Q: What surface of the target does the binder cover?

A: A largely hydrophobic patch, formed by helices near both ends of the target chain and their adjoining loops. The target is a winged helix DNA-binding domain-containing protein from Brevibacterium, and the binder is a nanobody.

Q: Here are the chains, numbered sequentially rather than by an antibody scheme.

Target: MTAHALEQLSPLLSNPTRLALVAGLDGCVKSDFQTIKQQLSVTDSTLSKHIAALEKEGLVDVKKGFVGKKTKTTLSLSRKGREVFEAHMQGLKEIARMSFAEEE

Starting nanobody: QGQLVESGGGLVQPGGSLRLSCADAGDNLYVVVQAWYRQAPGKERELVARIDFFGDIRYADFVKGRFTISRDNAKSTLYLQMNSLKPEDTAMYYCARMVLYPDLGLATYWGQGTRVTVSA

The two are predicted to dock like this:
Amino acid sequence: MTAHALEQLSPLLSNPTRLALVAGLDGCVKSDFQTIKQQLSVTDSTLSKHIAALEKEGLVDVKKGFVGKKTKTTLSLSRKGREVFEAHMQGLKEIARMSFAEEE
Amino acid sequence: QGQLVESGGGLVQPGGSLRLSCADAGDNLYVVVQAWYRQAPGKERELVARIDFFGDIRYADFVKGRFTISRDNAKSTLYLQMNSLKPEDTAMYYCARMVLYPDLGLATYWGQGTRVTVSA
């Protein structure tokens, strides 16, 4: 039954870039904007939009600070973010096991 | 929406080999499952092989190690290497993929198929 699997998914994580961002944070205590940007191969503006969406829903914690005169943005996965990510991945596993006939 | 285009089918002698390809002119979409199915005249469409987002692969029992599914995510292309072909492998071969959209819509796409004929 696909309804249970779909209920575990997050619309925010059904975007490939946001999923990759959160998955990367799941393996870390924290990371920073420039590291994530390089790893995802995205522009500043694209990454900023994704981070803002995730922060708005409480999935990531964002700390802004300075190194000298330059800003530094640090990210970590919140407790809610980890829970949402784990449920999302479980839902994907259930969908991936379906036959194509069952997805209708 | 992407379109799936199969290629690589043809006429081959028993024991021969073919490599099927399925290309997508593709969107940057979340592909959950990719698969090859086949349909012989008068029979129901049946799974040949599938590979999912996590890399887990499953083959139909009749494959018995003769076929290998693989993919190149950078090119959005799915492959089926078919070895030791038998007359009973004669069928239309279709690629399929299951895609998850950001609004949680789940959709299945099928190619139009490529014909494989194994004949002495």

How are variants judged?

A: Each is built on the current lead, initially this nanobody, and compared with it. Structures and outcomes alike come from computer predictions of the complex, not from measurement.

Q: What does Met98→His do in the binder's CDR3?

A: It ranks lower. Methionine lies against target Phe100, and with histidine the nanobody cannot be placed reliably. A polar ring probably suits that aromatic neighbour less well.

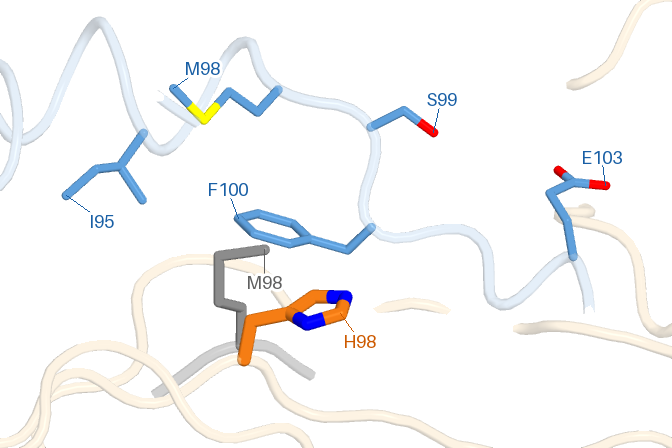
Met98→His near target Ile95 and Phe100, with the old side chain gray, the new one orange and target residues blue. Each close-up shows one of several predicted models, with close polar atoms joined by dashes; some don't hold up in repeat predictions, and the text doesn't count them.

Q: And Val33→Ile/Phe54→Glu/Leu106→Val, one in each CDR?

A: This variant comes out behind in the prediction, its binding position uncertain. Val33 had touched target Ala96 and Phe100, Phe54 target Met89, Leu92 and Lys93, and Leu106 target Ile95. Charge on this mostly oily surface may be costly, but no mutation is isolated.

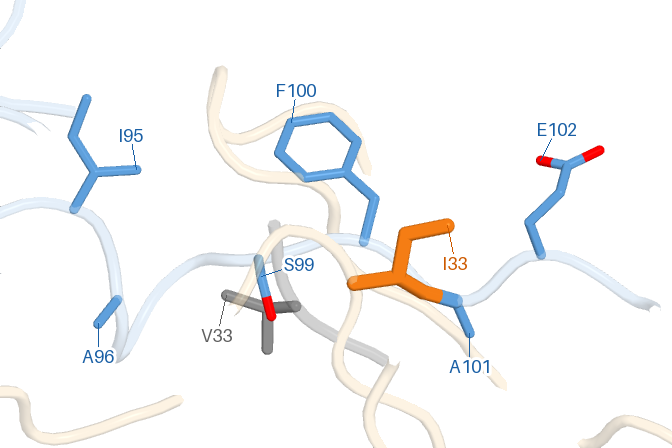
Val33→Ile beside target Ala96 and Phe100.

Q: What about Tyr30→Thr/Val32→Asn/Pro102→Ala?

A: It is predicted to bind more weakly, with no dependable model of the complex. In CDR1, Tyr30 had covered target Ser14, Pro16, Leu19 and Leu92, and Val32 target Ile95 and Ala96, while CDR3's Pro102 only grazed the surface. Polar asparagine facing nonpolar partners is one possible cause.

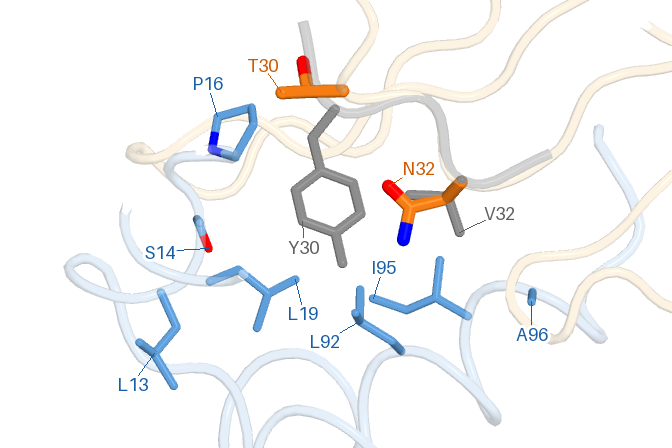
Tyr30→Thr/Val32→Asn overlaid on the earlier pose, near target Pro16, Leu19 and Ile95.

Q: How does Asp52→Val in CDR2 fare?

A: It ranks lower. Aspartate rests on target Ala96, and valine leaves the docking unresolved. That contact alone does not explain the loss.

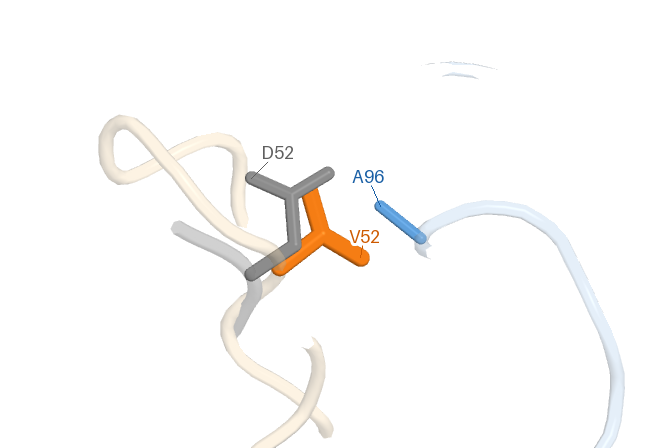
Asp52→Val overlaid on the earlier pose, beside target Ala96.

Q: And Tyr30→His/Ala96→Pro/Leu104→Trp?

A: Weaker binding is predicted, without a trustworthy placement. Besides altering CDR1, it changes two CDR3 contacts: binder Ala96 with target Phe100, and binder Leu104 with target Leu9 and Pro11. Proline might distort the backbone, or tryptophan crowd its neighbours, but the effects cannot be separated.

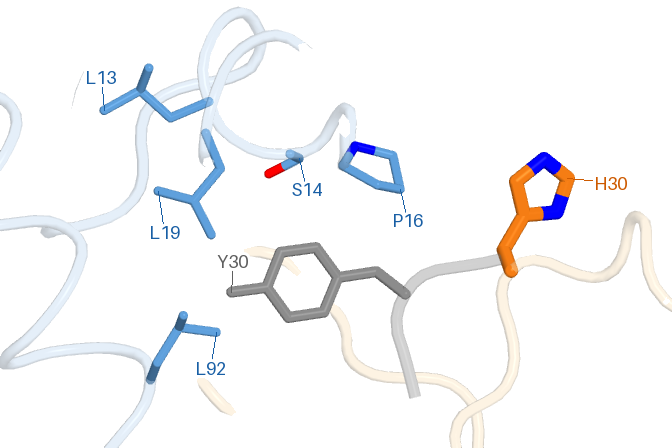
Tyr30→His overlaid on the earlier pose, near target Pro16, Leu19 and Leu92.

Q: What happens with Arg50→Ser in CDR2?

A: It ranks about level, so arginine stays. Hydrogen bonds to the backbone of target Ala96 and Met98 disappear. New contacts may compensate, including a hydrogen bond from binder Tyr30 to target His88 and a salt bridge from binder Asp56 to target Lys93.

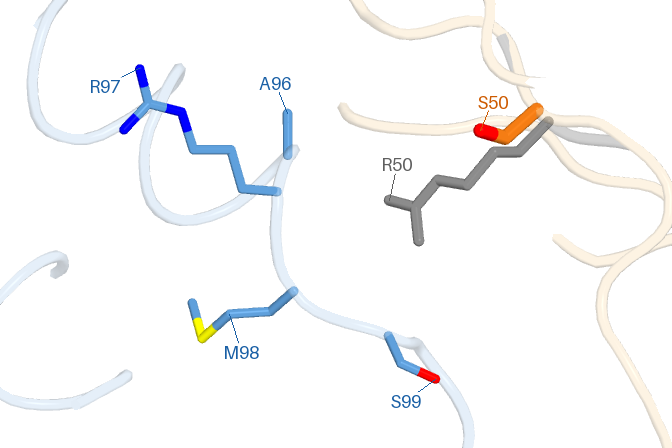
Arg50→Ser near target Ala96 and Met98.

Q: And Tyr30→Val in CDR1?

A: It is predicted to bind far more tightly and becomes the current lead. Valine keeps target Ser14 and Pro16 but gives up Leu19 and Leu92, while binder Asn28 now reaches target Pro16 and binder Phe53 target Leu92. A smaller hydrophobic side chain may let the surrounding loops settle closer.

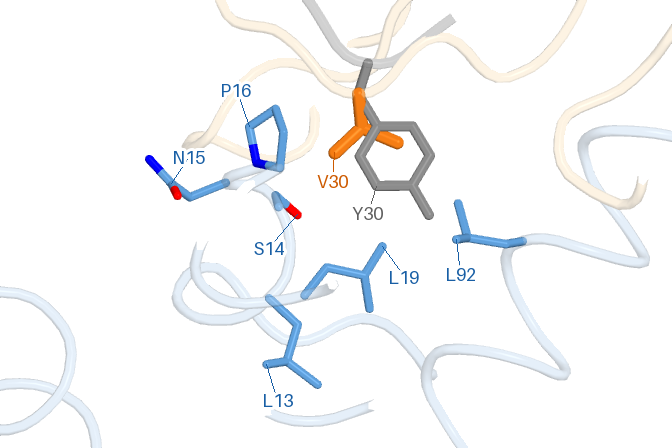
Tyr30→Val among target Ser14, Pro16, Leu19 and Leu92.

Q: What does Leu104→Ile do in CDR3?

A: The ranking hardly moves, and leucine is retained. Isoleucine still touches target Leu9 and Pro11 and adds Leu6, suggesting that a similarly sized aliphatic side chain serves equally well.

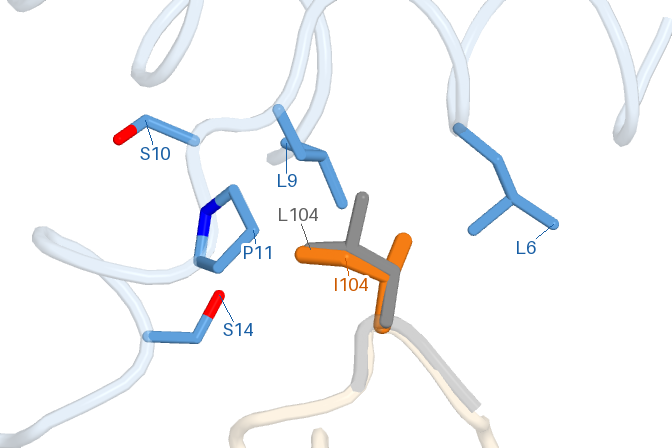
Leu104→Ile beside target Leu6, Leu9 and Pro11.

Q: How about Val32→Ile/Phe53→Met/Met98→Leu, across the three CDRs?

A: The variant comes out ahead in the prediction, and all three mutations are carried forward. Ile32 adds target Leu92 to its contacts with Ile95 and Ala96. Met53 keeps target Leu92 but loses Leu19. Leu98 only brushes the surface, where methionine had met target Met98, Phe100 and Glu103. Better filling by isoleucine is plausible, though the credit belongs to the set.

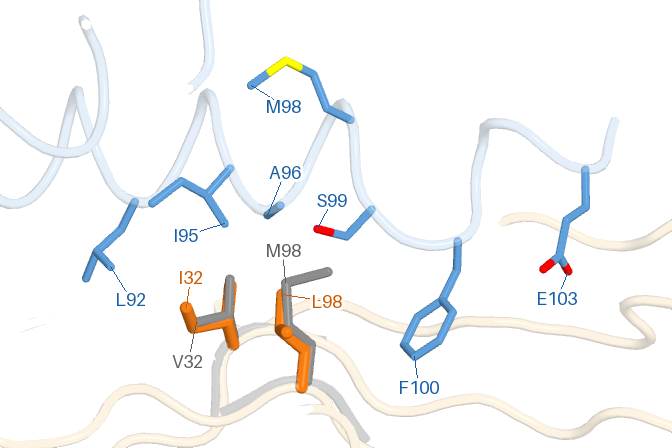
Val32→Ile/Met98→Leu near target Leu92, Ile95, Ala96 and Phe100.

Q: And Asn28→Asp in CDR1?

A: Predicted binding is essentially unchanged, so asparagine remains. Both similarly shaped residues lean on target Pro16, and the charge seems to matter little.

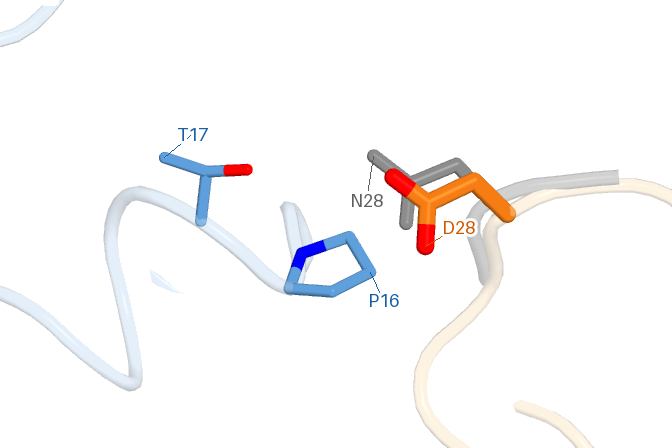
Asn28→Asp beside target Pro16 and Thr17.

Q: What about Ile32→Leu in the same loop?

A: It ranks lower. Leucine holds target Leu92 and Ile95 but loses Ala96. Binder Val30 also parts from target Ser14, and binder Leu106 from target Leu6. With size unchanged, the position of the branch probably matters.

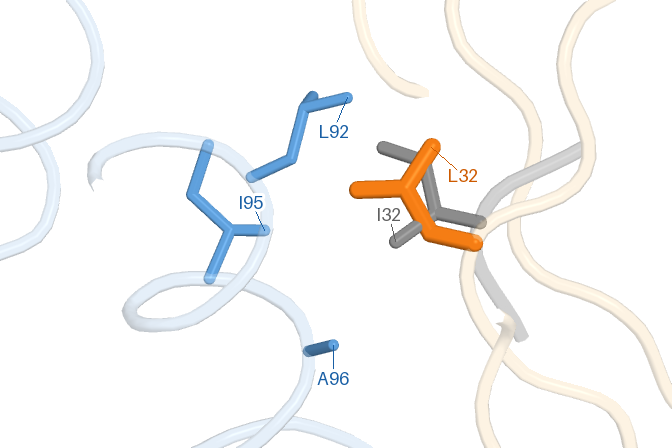
Ile32→Leu against target Leu92, Ile95 and Ala96.

Q: How does Asp52→Tyr fare?

A: Much weaker binding is predicted. Aspartate sat against target Ala96, whereas tyrosine yields no convincing complex. Since the smaller valine also fell behind, this position may need aspartate's polarity or shape as well as its compactness.

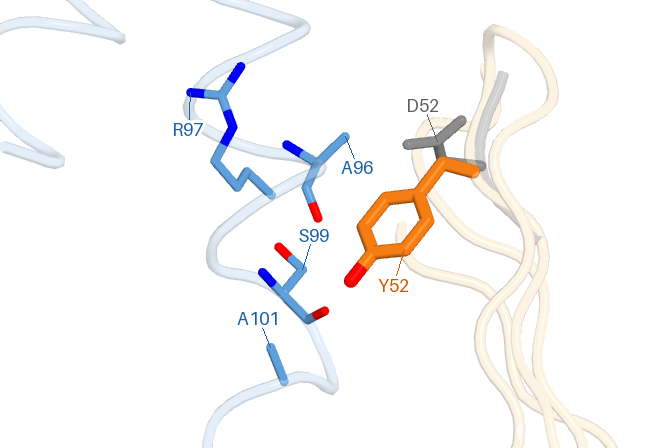
Asp52→Tyr overlaid on the earlier pose, near target Ala96 and Arg97.

Q: And Arg50→Ile?

A: It falls far behind in the prediction, with no reliable placement. In the current lead, arginine hydrogen-bonds to the backbone of target Ala96 and Ser99, which isoleucine's side chain cannot do. Serine was tolerated in the starting design, so lost bonds may be only part of the cause, and a branched, nonpolar group may itself fit poorly.

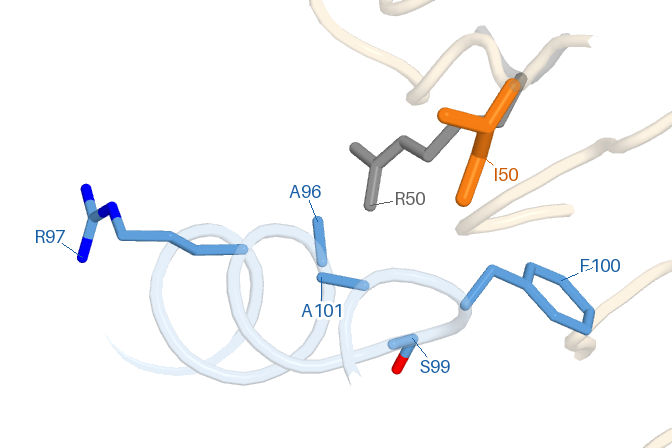
Arg50→Ile overlaid on the earlier pose, near target Ala96 and Ser99.

Q: What does Tyr101→Leu do in CDR3?

A: It ranks higher and becomes the current lead. Either residue merely skims target Ser14, so direct contact does not explain the gain. Binder Leu104 picks up target Ser10, perhaps reflecting a shift in the loop.

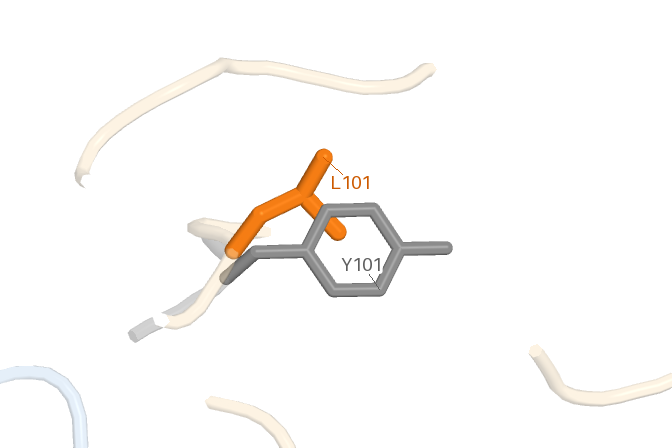
Tyr101→Leu, with no target residue near enough to draw.

Q: And next door, Leu100→Thr?

A: This is predicted to bind more weakly. Leucine sits against target Leu9 and Ser14, which threonine scarcely reaches. The shorter, more polar side chain probably leaves that patch underfilled.

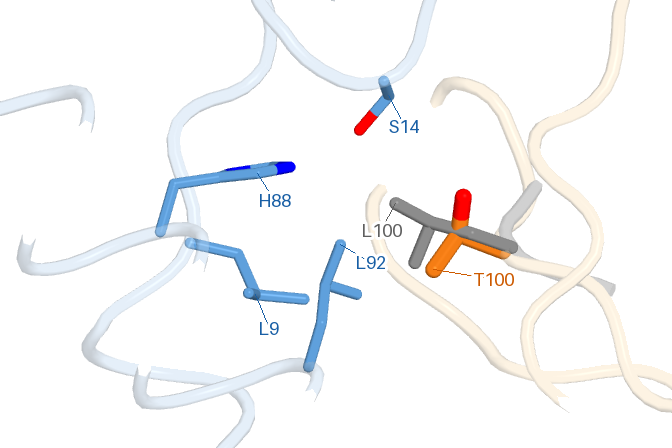
Leu100→Thr near target Leu9, Ser14 and Leu92.

Q: What about Phe54→Tyr/Leu100→Trp/Leu104→Val?

A: It ranks far lower, and its docking is uncertain. Phe54 had covered target Met89, Leu92, Lys93 and Ala96, while both binder leucines met target Leu9. An added hydroxyl, a bulky ring or a shortened side chain could each disturb that packing.

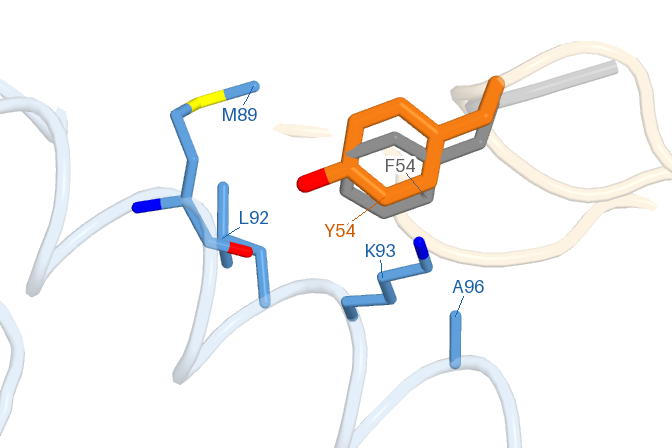
Phe54→Tyr overlaid on the earlier pose, near target Met89, Leu92, Lys93 and Ala96.

Q: And Leu104→Phe?

A: The prediction puts it far behind. Phenylalanine touches target Leu9, Ser10 and Pro11 just as leucine does, so the contacts offer no explanation. Given that isoleucine was tolerated, the rigid ring may be an awkward shape here.

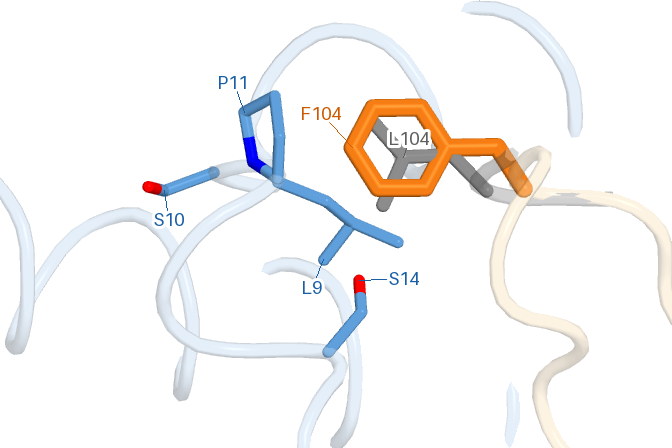
Leu104→Phe beside target Leu9, Ser10 and Pro11.

Q: How does Arg50→Thr/Asp52→Phe/Phe54→Glu, all in CDR2, compare?

A: It is expected to bind much more weakly, and no clear arrangement emerges. All three original residues contacted target Ala96. Losing arginine's hydrogen bonds, enlarging position 52 and charging position 54 could all contribute.

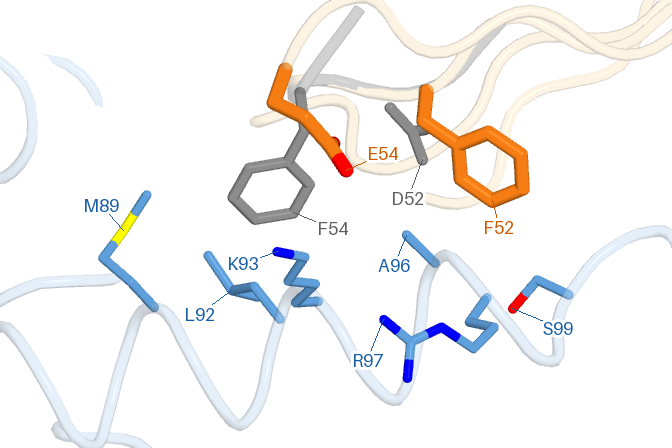
Asp52→Phe/Phe54→Glu overlaid on the earlier pose, near target Met89, Leu92, Lys93 and Ala96.

Q: And Val30→Leu?

A: It ranks about the same, so valine stays. In the current lead, valine touches target Pro16 and Leu19. Leucine adds target Leu92, but binder Asn28 loses target Pro16, possibly an even trade.

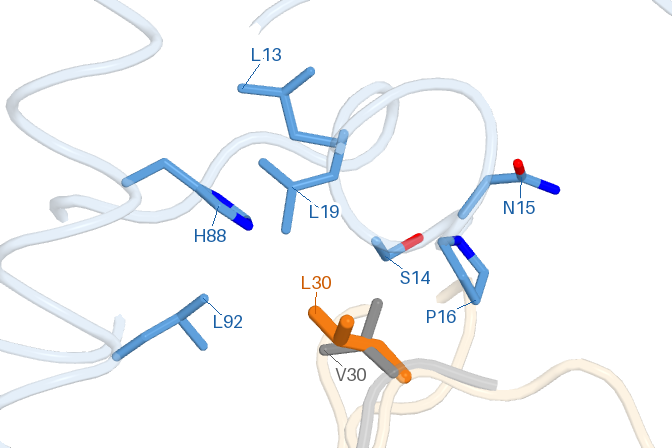
Val30→Leu among target Pro16, Leu19 and Leu92.

Q: Which design ranks highest overall?

A: The one carrying Tyr30→Val/Val32→Ile/Phe53→Met/Met98→Leu/Tyr101→Leu. It is predicted to bind far more tightly than the start, with a confidently modelled interface.

Its sequence: QGQLVESGGGLVQPGGSLRLSCADAGDNLVVIVQAWYRQAPGKERELVARIDMFGDIRYADFVKGRFTISRDNAKSTLYLQMNSLKPEDTAMYYCARLVLLPDLGLATYWGQGTRVTVSA

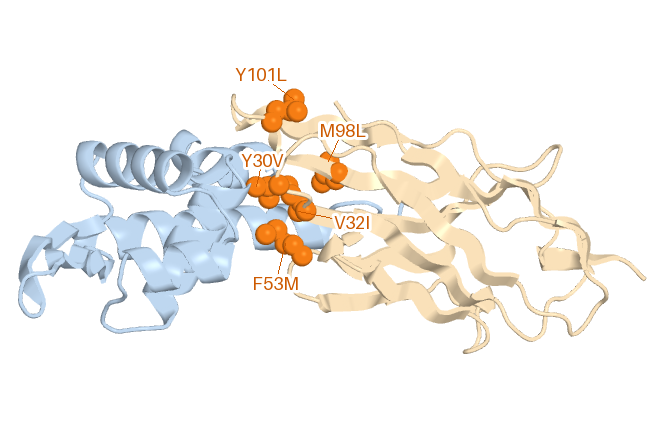
The whole final complex, with the target pale blue, the binder pale orange and side chains that differ from the start as orange spheres.

Q: What does this target want from a binder?

A: The predictions favor closely fitted hydrophobic side chains. On the target's N-terminal stretch, that means valine or leucine at binder position 30 against target Pro16 and Leu19, with leucine at 100 and leucine or isoleucine at 104 around target Leu9. Leucine is also preferred to tyrosine at binder position 101, despite little contact.

The helix bearing target Leu92, Ile95 and Ala96 is covered by binder Ile32, Met53, Phe54 and Leu106, while binder Val33, Ala35, Tyr37, Ala96, Leu98 and Thr108 surround target Phe100. Among polar residues, the predictions favor keeping binder Asp52 and the backbone-bonding Arg50, and binder Arg58 forms a modelled salt bridge with target Glu102.

In the binder, they argue against aromatic rings at 30 and 104, leucine at 32, isoleucine at 50, valine or tyrosine at 52, histidine at 98 and threonine at 100. Replacing Phe54 also looks unfavorable, though that evidence comes only from combined mutations.